# Mutations in a minibinder against a bacterial PIN domain-containing protein

The target is a bacterial PIN domain-containing protein.

Target sequence: MLRLVLDTNVVLDLFHWGNIDAVPIMAALEAGQIQCFADLRTLDELQRVLTYPQLKLTPEMISERYARYSSLIQVVPEGEAPPLPRCKDRDDQKFLELSARSKAHVLVSKDKALLKLKGRTTLEFQIVLPAVASKLIREKNL

Starting minibinder: MTKLERYQQVFREHAPVLAPWAVMAYREWARKQGLDPDAEVERVRRAGERSGAGPPEEVFYFLLFLLVLEAMSDDPQDKADYLSMIEEVLA

Modelled complex:
Amino acid sequence: MLRLVLDTNVVLDLFHWGNIDAVPIMAALEAGQIQCFADLRTLDELQRVLTYPQLKLTPEMISERYARYSSLIQVVPEGEAPPLPRCKDRDDQKFLELSARSKAHVLVSKDKALLKLKGRTTLEFQIVLPAVASKLIREKNL
Amino acid sequence: MTKLERYQQVFREHAPVLAPWAVMAYREWARKQGLDPDAEVERVRRAGERSGAGPPEEVFYFLLFLLVLEAMSDDPQDKADYLSMIEEVLA
Repeated sequence: MLRLVLDTNVVLDLFHWGNIDAVPIMAALEAGQIQCFADLRTLDELQRVLTYPQLKLTPEMISERYARYSSLIQVVPEGEAPPLPRCKDRDDQKFLELSARSKAHVLVSKDKALLKLKGRTTLEFQIVLPAVASKLIREKNL
Repeated sequence: MTKLERYQQVFREHAPVLAPWAVMAYREWARKQGLDPDAEVERVRRAGERSGAGPPEEVFYFLLFLLVLEAMSDDPQDKADYLSMIEEVLA
């Protein structure tokens, strides 16, 4: 079963539905065909980002989206991460750490700083765009 | 490529996961609306058969997919886009 971590902007795409590249990810997640991991730091960031005015979400929509996402993911306990390359955006380091601790196969991101790290020999997971993650889900080869 | 054509391409590429998901999600939506899920799915199947936009089974699943996207979206522009695509498929 494919094991994923999603950065916050990809999680937002799961609810916009205007980003068609993320729809197969949401469909597979709701069908129980993939596993998605989060921890307290990434969930805290999601909760904060959902309040941003540019998203134009009511308190009811924020609560519903957070609850729905929380019901679909597995929470990973806090702990030490193995040695990892440093991401230039320090706020994104938590996604690398979570991906390593959860033994994820794939970190799904649109962030250029994270994507520049793909293929590093010290990473035991791939870093890919949503469209590539959707293709991997279709192939079911992980 | 039109938005409709792009959505159709993504749907075809991922049909093994998207088609059963669309059926499940549409049935759940119908149930929450107080509708009979079997009757609603059959209504969409018959619309696909009458459409002429392509092979009836493919049109049926794609219509379900667009209906789910419209029903689940909270963005008024996205909902309008999905309705427009549905009308185009049925035209």

Every structure and binding outcome here comes from computation, and none from experiment.

## Trial 1: p.Glu13Arg/p.Asp74Ser

Against the starting design, our first incumbent, p.Glu13Arg/p.Asp74Ser is predicted to impair binding. Binder Asp74, in a loop, rests on target Met61 and forms a salt bridge with target Arg65, while Glu13 on binder helix 1 only grazes target Arg138. The variant cannot be placed reliably, so we have only chemistry to go on. Serine gives up the charge pair, and arginine may be repelled by Arg138.

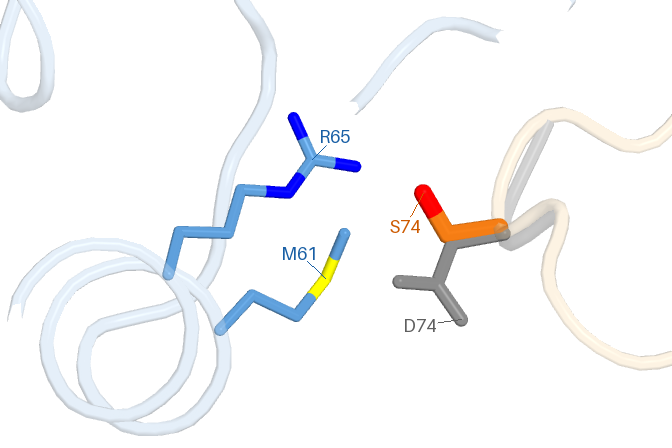
Mutation p.Asp74Ser overlaid on the incumbent's pose, with the old side chain gray, the new one orange, and target Met61 and Arg65 blue. Each close-up shows one of several predicted models, with close polar atoms joined by dashes; a bond that most other predictions lack is treated as absent in the text.

## Trial 2: p.Tyr7Leu/p.Val17Tyr

The modelled interface deteriorates with p.Tyr7Leu/p.Val17Tyr. On binder helix 1, Tyr7 lies against target Ile20 and Val17 against target Ala27. Where the replacements sit is uncertain. Tyrosine may be too bulky for the valine's place, or leucine may cover Ile20 less well than the ring does.

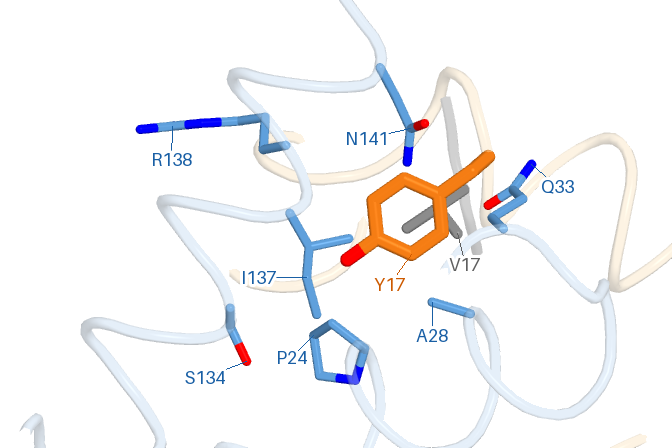
Mutation p.Val17Tyr among target Pro24, Ala28, Gln33 and Ile137.

## Trial 3: p.His14Gly/p.Trp21Thr

Together, p.His14Gly/p.Trp21Thr are predicted to diminish binding sharply. Binder His14 fits against target Pro24, Ser134 and Arg138, and binder Trp21 covers target Val23 and Ala27 while hydrogen bonding to Glu30. No dependable arrangement emerges for the variant. Removing both rings probably costs much of the surface that helix 1 buries, and glycine may also loosen the helix.

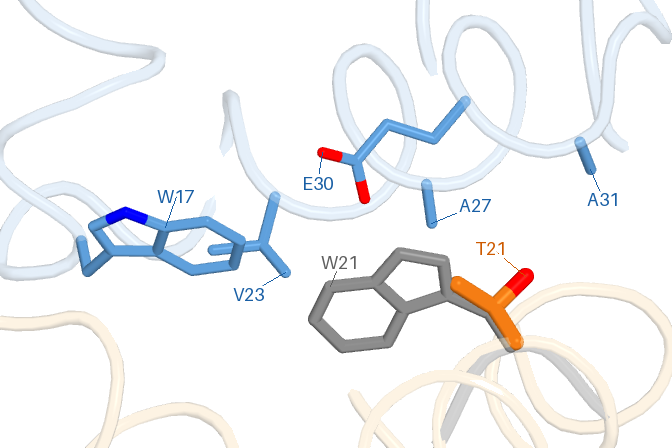
Mutation p.Trp21Thr superimposed on the incumbent's pose, beside target Val23, Ala27 and Glu30.

## Trial 4: p.Arg6Val/p.His14Gln

Predicted binding is essentially unchanged by p.Arg6Val/p.His14Gln, and the incumbent stays. Binder Arg6 loses its salt bridge to target Asp21, leaving a valine that just brushes target Ile20. Binder Gln14 keeps the histidine's packing partners and adds a hydrogen bond to the backbone of target Ser134, while binder Tyr82 comes against target Trp17. The gains may offset the lost bridge, or that bridge may be worth little.

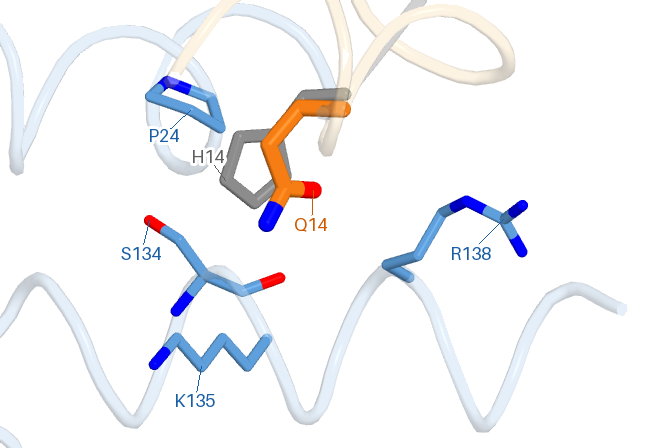
Mutation p.His14Gln with target Pro24, Ser134, Lys135 and Arg138.

## Trial 5: p.Phe65Ser/p.Leu69Tyr

With p.Phe65Ser/p.Leu69Tyr, both on binder helix 3, the modelled interface deteriorates severely. In the incumbent, Phe65 covers target Ile20 and Val23, and Leu69 also meets Val23. The variant's position is unresolved, but serine would plausibly leave this hydrophobic patch uncovered, and tyrosine could crowd it.

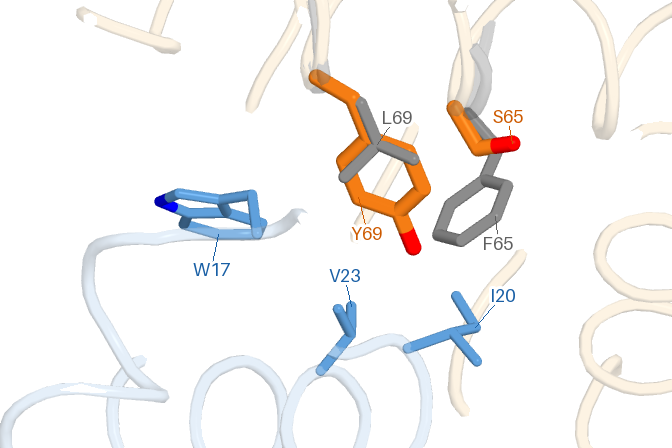
Mutations p.Phe65Ser/p.Leu69Tyr mapped onto the incumbent's pose, near target Trp17, Ile20 and Val23.

## Trial 6: p.Arg6Gln/p.Met72Glu

The combination p.Arg6Gln/p.Met72Glu is predicted to diminish binding. Binder Arg6 pairs with target Asp21, whereas Met72 on binder helix 3 scarcely reaches target Arg68. There is no trustworthy model of the new contacts. Since trial 4 tolerates losing Arg6, albeit alongside another mutation, suspicion falls on Glu72, which could bring a negative charge near target Glu30.

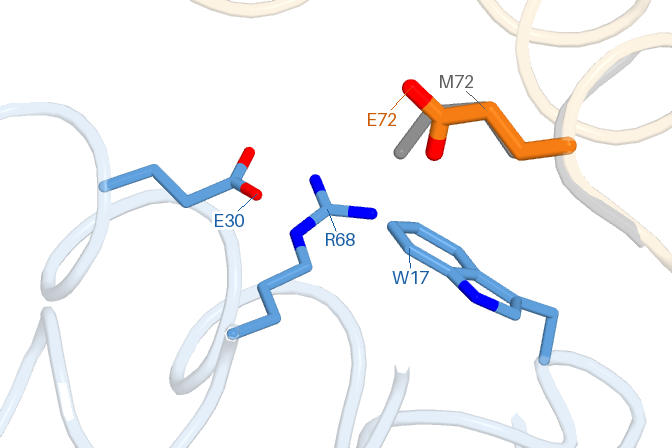
Mutation p.Met72Glu set on the incumbent's pose, with target Trp17, Glu30 and Arg68.

## Trial 7: p.Glu13Asp/p.Met72Arg

The combination p.Glu13Asp/p.Met72Arg is predicted to boost binding greatly, and both mutations pass into the new incumbent. Where methionine made only a glancing contact, binder Arg72 lies against target Trp17 and forms a salt bridge with target Glu30. Arginine suits such a site, since its long side chain can cover an aromatic ring while presenting a charge to a carboxylate. Binder Asp13 remains as marginal to target Arg138 as the glutamate was. The contacts therefore point to position 72, although neither mutation is tested alone.

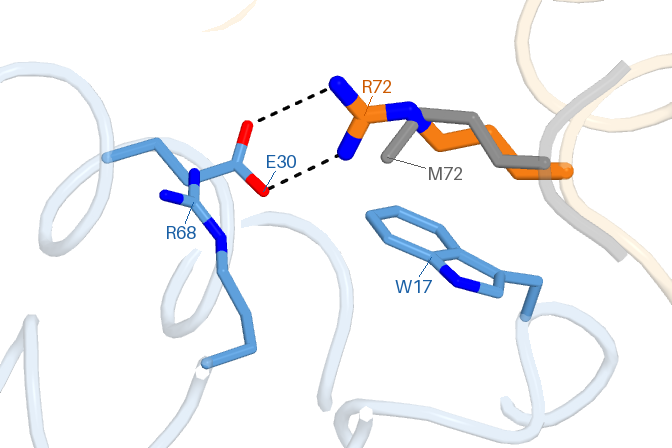
Mutation p.Met72Arg beside target Trp17, Glu30 and Arg68.

## Trial 8: p.Trp21Tyr/p.Phe65Trp

The aromatic exchanges p.Trp21Tyr/p.Phe65Trp are predicted to impair binding heavily. Binder Trp21 now touches target Trp17 as well as Val23, Ala27 and Glu30, and binder Phe65 still sits on target Ile20 and Val23. The variant finds no convincing placement. Ring shape may matter here, with tyrosine covering too little at one site or tryptophan needing too much room at the other.

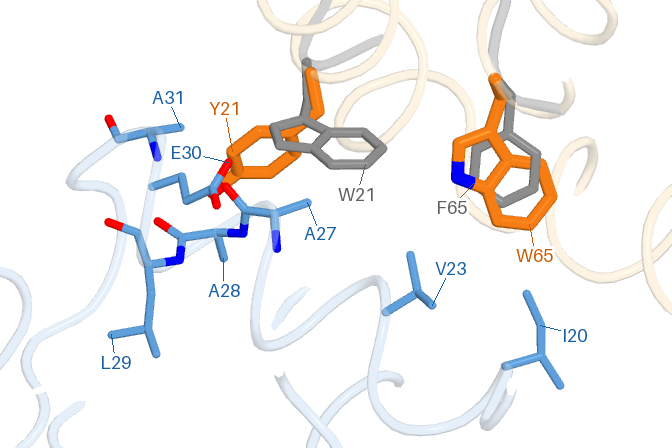
Mutations p.Trp21Tyr/p.Phe65Trp overlaid on the incumbent's pose, with target Ile20, Val23, Ala27 and Glu30.

## Trial 9: p.Asp13Tyr/p.Trp21Tyr

The modelled interface deteriorates sharply under p.Asp13Tyr/p.Trp21Tyr. Binder Tyr21 keeps target Trp17, Ala27 and the hydrogen bond to Glu30 but misses Val23, and binder Val17 comes away from target Ala27 and Ala28. Unlike the aspartate, binder Tyr13 packs against target Lys135 and Arg138, with a backbone hydrogen bond to the latter, and binder His14 also reaches Lys135. One reading is that helix 1 trades useful hydrophobic packing for contacts with flexible side chains. Both variants carrying Tyr21 fare poorly, though each has a second mutation.

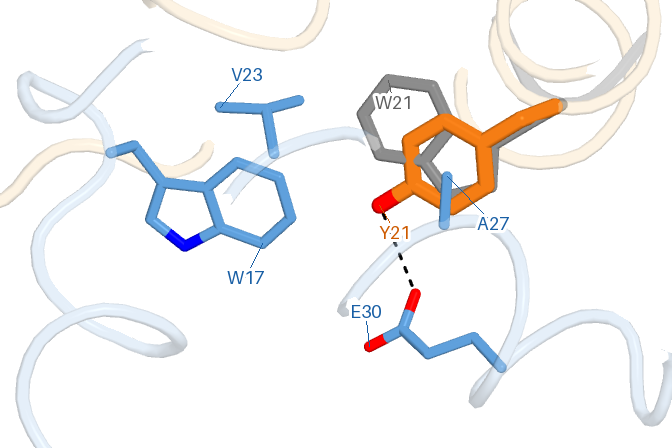
Mutation p.Trp21Tyr with target Trp17, Val23, Ala27 and Glu30.

## Trial 10: p.Tyr7His/p.Val17Leu

With p.Tyr7His/p.Val17Leu the modelled interface improves, and this variant becomes the incumbent. Binder Leu17 keeps the valine's contacts with target Ala27 and Ala28, and exchanges target Asn141 for Pro24. Binder His7 stays on target Ile20 but lacks the tyrosine's hydrogen bond to the backbone of target Gly18. Binder Leu18, meanwhile, withdraws from target Val23 and Pro24. A better fit of leucine to the nonpolar proline and alanine surface may outweigh these losses, but His7 could contribute too.

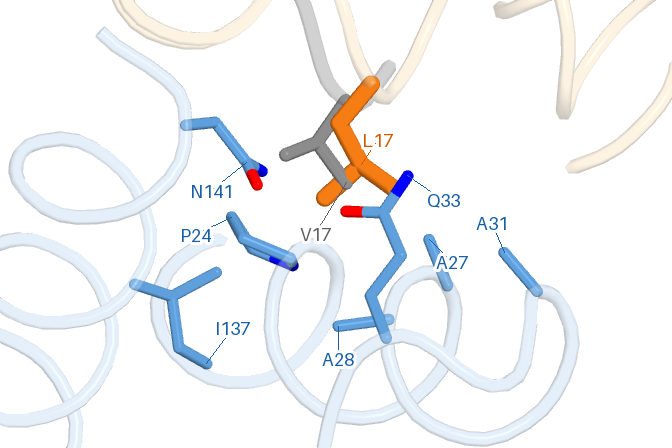
Mutation p.Val17Leu among target Pro24, Ala27, Ala28 and Asn141.

## Trial 11: p.Asp13Trp/p.Arg72Tyr

Introducing p.Asp13Trp/p.Arg72Tyr is predicted to diminish binding steeply. Binder Tyr72 still meets target Trp17, but it cannot replace the arginine's salt bridge to target Glu30. Binder Trp13 retains the aspartate's backbone hydrogen bond to target Arg138 and adds packing there, and binder Trp21 picks up target Val23. The lost bridge seems the likeliest cause, even though removing Arg72 also removes a like charge close to target Arg68.

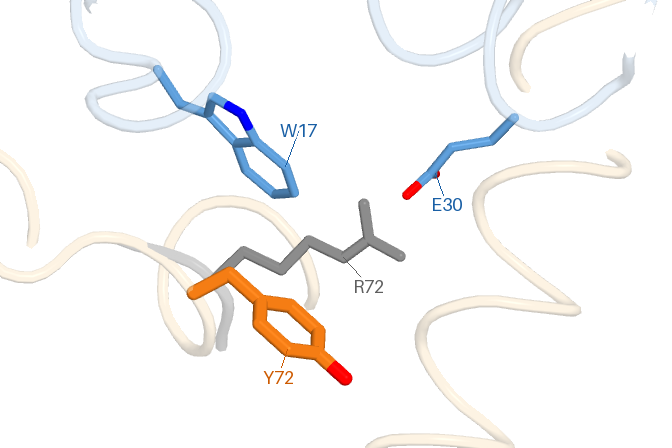
Mutation p.Arg72Tyr next to target Trp17 and Glu30.

## Trial 12: p.Leu17Lys/p.Tyr82Arg

Under p.Leu17Lys/p.Tyr82Arg, the modelled interface deteriorates greatly. Binder Lys17 leaves the leucine's site on target Pro24, Ala27 and Ala28 for target Gln33 and Ile137. On binder helix 4, Arg82 preserves the tyrosine's hydrogen bond to the backbone of target Trp17, while binder Asp74 slips off target Met61. A charged side chain is probably a poor match for the nonpolar site, though Arg82 may share the blame.

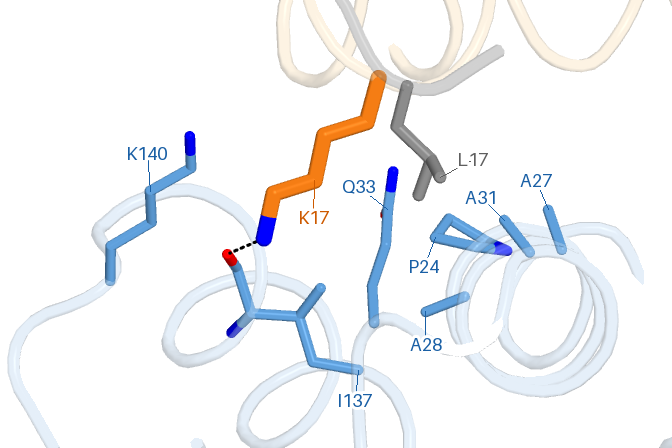
Mutation p.Leu17Lys with target Pro24, Ala27, Ala28, Gln33 and Ile137.

## Trial 13: p.Leu17Arg/p.Arg72Met

The pair p.Leu17Arg/p.Arg72Met is predicted to impair binding severely. It replaces both the binder's leucine on target Pro24, Ala27 and Ala28 and its arginine at target Trp17 and Glu30. The resulting complex is too uncertain to read. Still, the outcome agrees with trials 11 and 12, which suggest that charge helps at binder position 72 and hurts at 17.

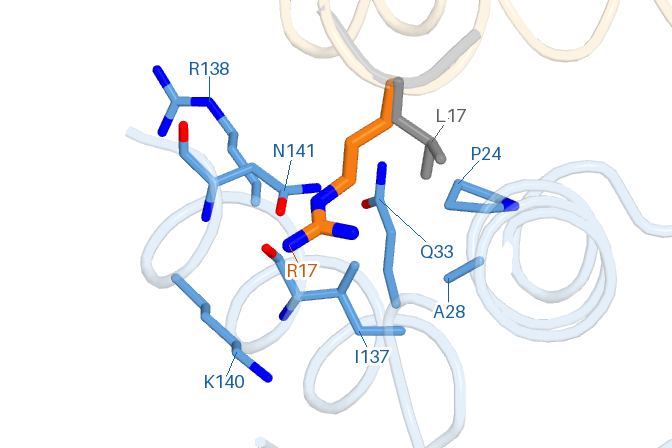
Mutation p.Leu17Arg superimposed on the incumbent's pose, near target Pro24, Ala28, Gln33 and Ile137.

## Trial 14: p.Arg6Glu/p.Leu17Pro

A large deterioration of the modelled interface follows p.Arg6Glu/p.Leu17Pro. The new contacts cannot be assigned, but there is a chemical objection to each mutation. Binder Glu6 would face target Asp21 with a like charge in place of a salt bridge. Proline lacks the amide hydrogen a helix needs, so it could distort binder helix 1 just where Leu17 meets target Pro24, Ala27 and Ala28.

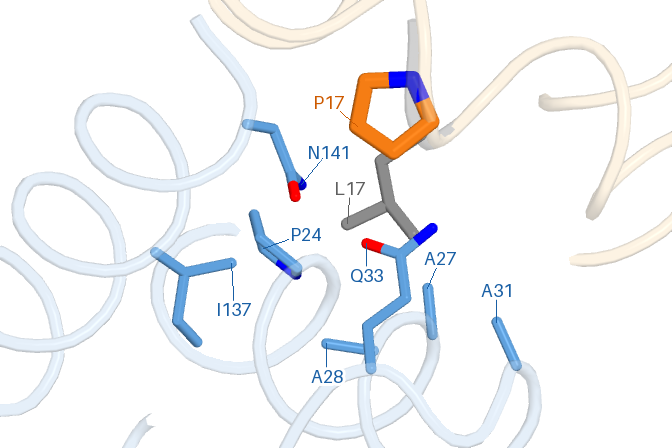
Mutation p.Leu17Pro mapped onto the incumbent's pose, beside target Pro24, Ala27 and Ala28.

## Trial 15: p.Phe65Met/p.Arg72Lys

On binder helix 3, p.Phe65Met/p.Arg72Lys is predicted to diminish binding. Met65 only skims target Ile20, where phenylalanine covers both Ile20 and Val23. Binder Lys72 reaches target Trp17 but makes no salt bridge to Glu30, so a positive charge alone may not be enough. Binder Trp21 gains contact with target Val23, apparently without making up the difference.

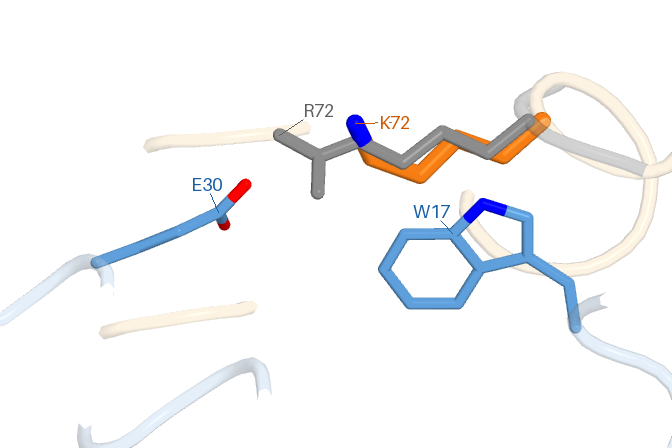
Mutation p.Arg72Lys with target Trp17 and Glu30.

## Trial 16: p.Phe65Tyr/p.Asp78Val

The modelled interface holds about level with p.Phe65Tyr/p.Asp78Val, and neither mutation is kept. Binder Tyr65 stays on target Val23 but loses Ile20. On binder helix 4, Val78 exchanges the aspartate's hydrogen bond to target His16 for packing against target Gly18. Both changes may be mild, or their effects may cancel.

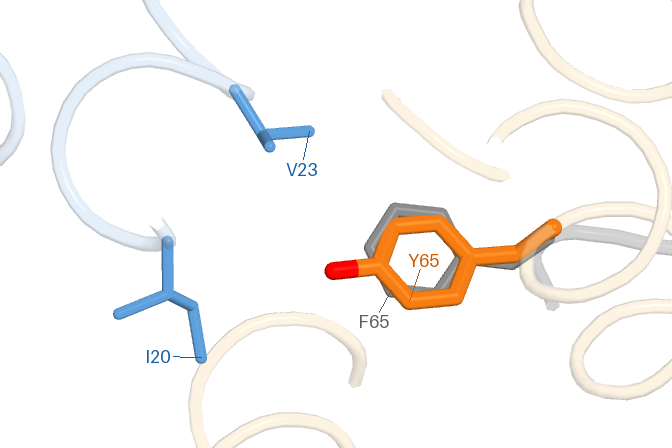
Mutation p.Phe65Tyr beside target Ile20 and Val23.

## The final design: p.Tyr7His/p.Glu13Asp/p.Val17Leu/p.Met72Arg

The best design is the incumbent from trial 10, which also carries the mutations of trial 7. Its interface is modelled with confidence, and its predicted binding is greatly improved over the start.

Final sequence: MTKLERHQQVFRDHAPLLAPWAVMAYREWARKQGLDPDAEVERVRRAGERSGAGPPEEVFYFLLFLLVLEARSDDPQDKADYLSMIEEVLA

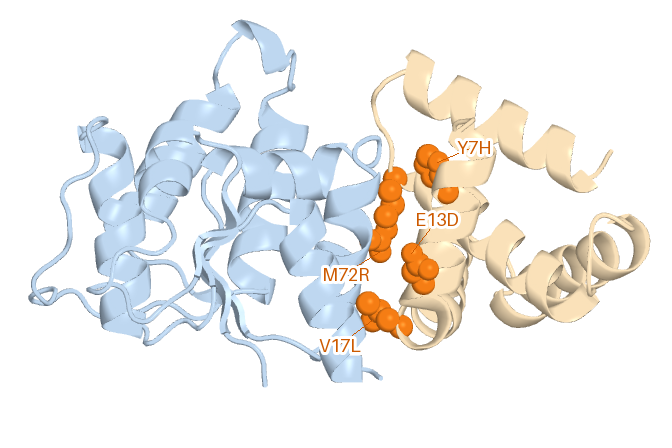
The whole final complex, with the target pale blue, the binder pale orange, and binder side chains His7, Asp13, Leu17 and Arg72 as orange spheres.

## What this target wants from a binder

The predictions favor hydrophobic coverage of target Ile20, Val23, Pro24, Ala27 and Ala28 by binder helices 1 and 3. On the binder, that means leucine at 17, tryptophan at 21, phenylalanine or perhaps tyrosine at 65, and leucine at 69, supported by His7 and Val10. They also favor arginine at binder position 72, the only residue tried there that both packs against target Trp17 and pairs with target Glu30.

Around this core, the preferred model places binder His14 against target Pro24, Ser134 and Arg138, and pairs binder Asp74 with target Arg65. Binder Arg6, Asp78 and Tyr82 add polar links to target Asp21, His16 and Trp17, respectively. Some of this rim looks adaptable, since the binder tolerates Val6 together with Gln14, and Val78 together with Tyr65.

The predictions disfavor binders with a positive charge, proline or tyrosine at 17, a smaller residue at 21, or serine, methionine or tryptophan at 65. They also argue against bulky side chains at 13 and against giving up Arg72. Because every trial changes two residues, each of these preferences is an inference from paired mutations.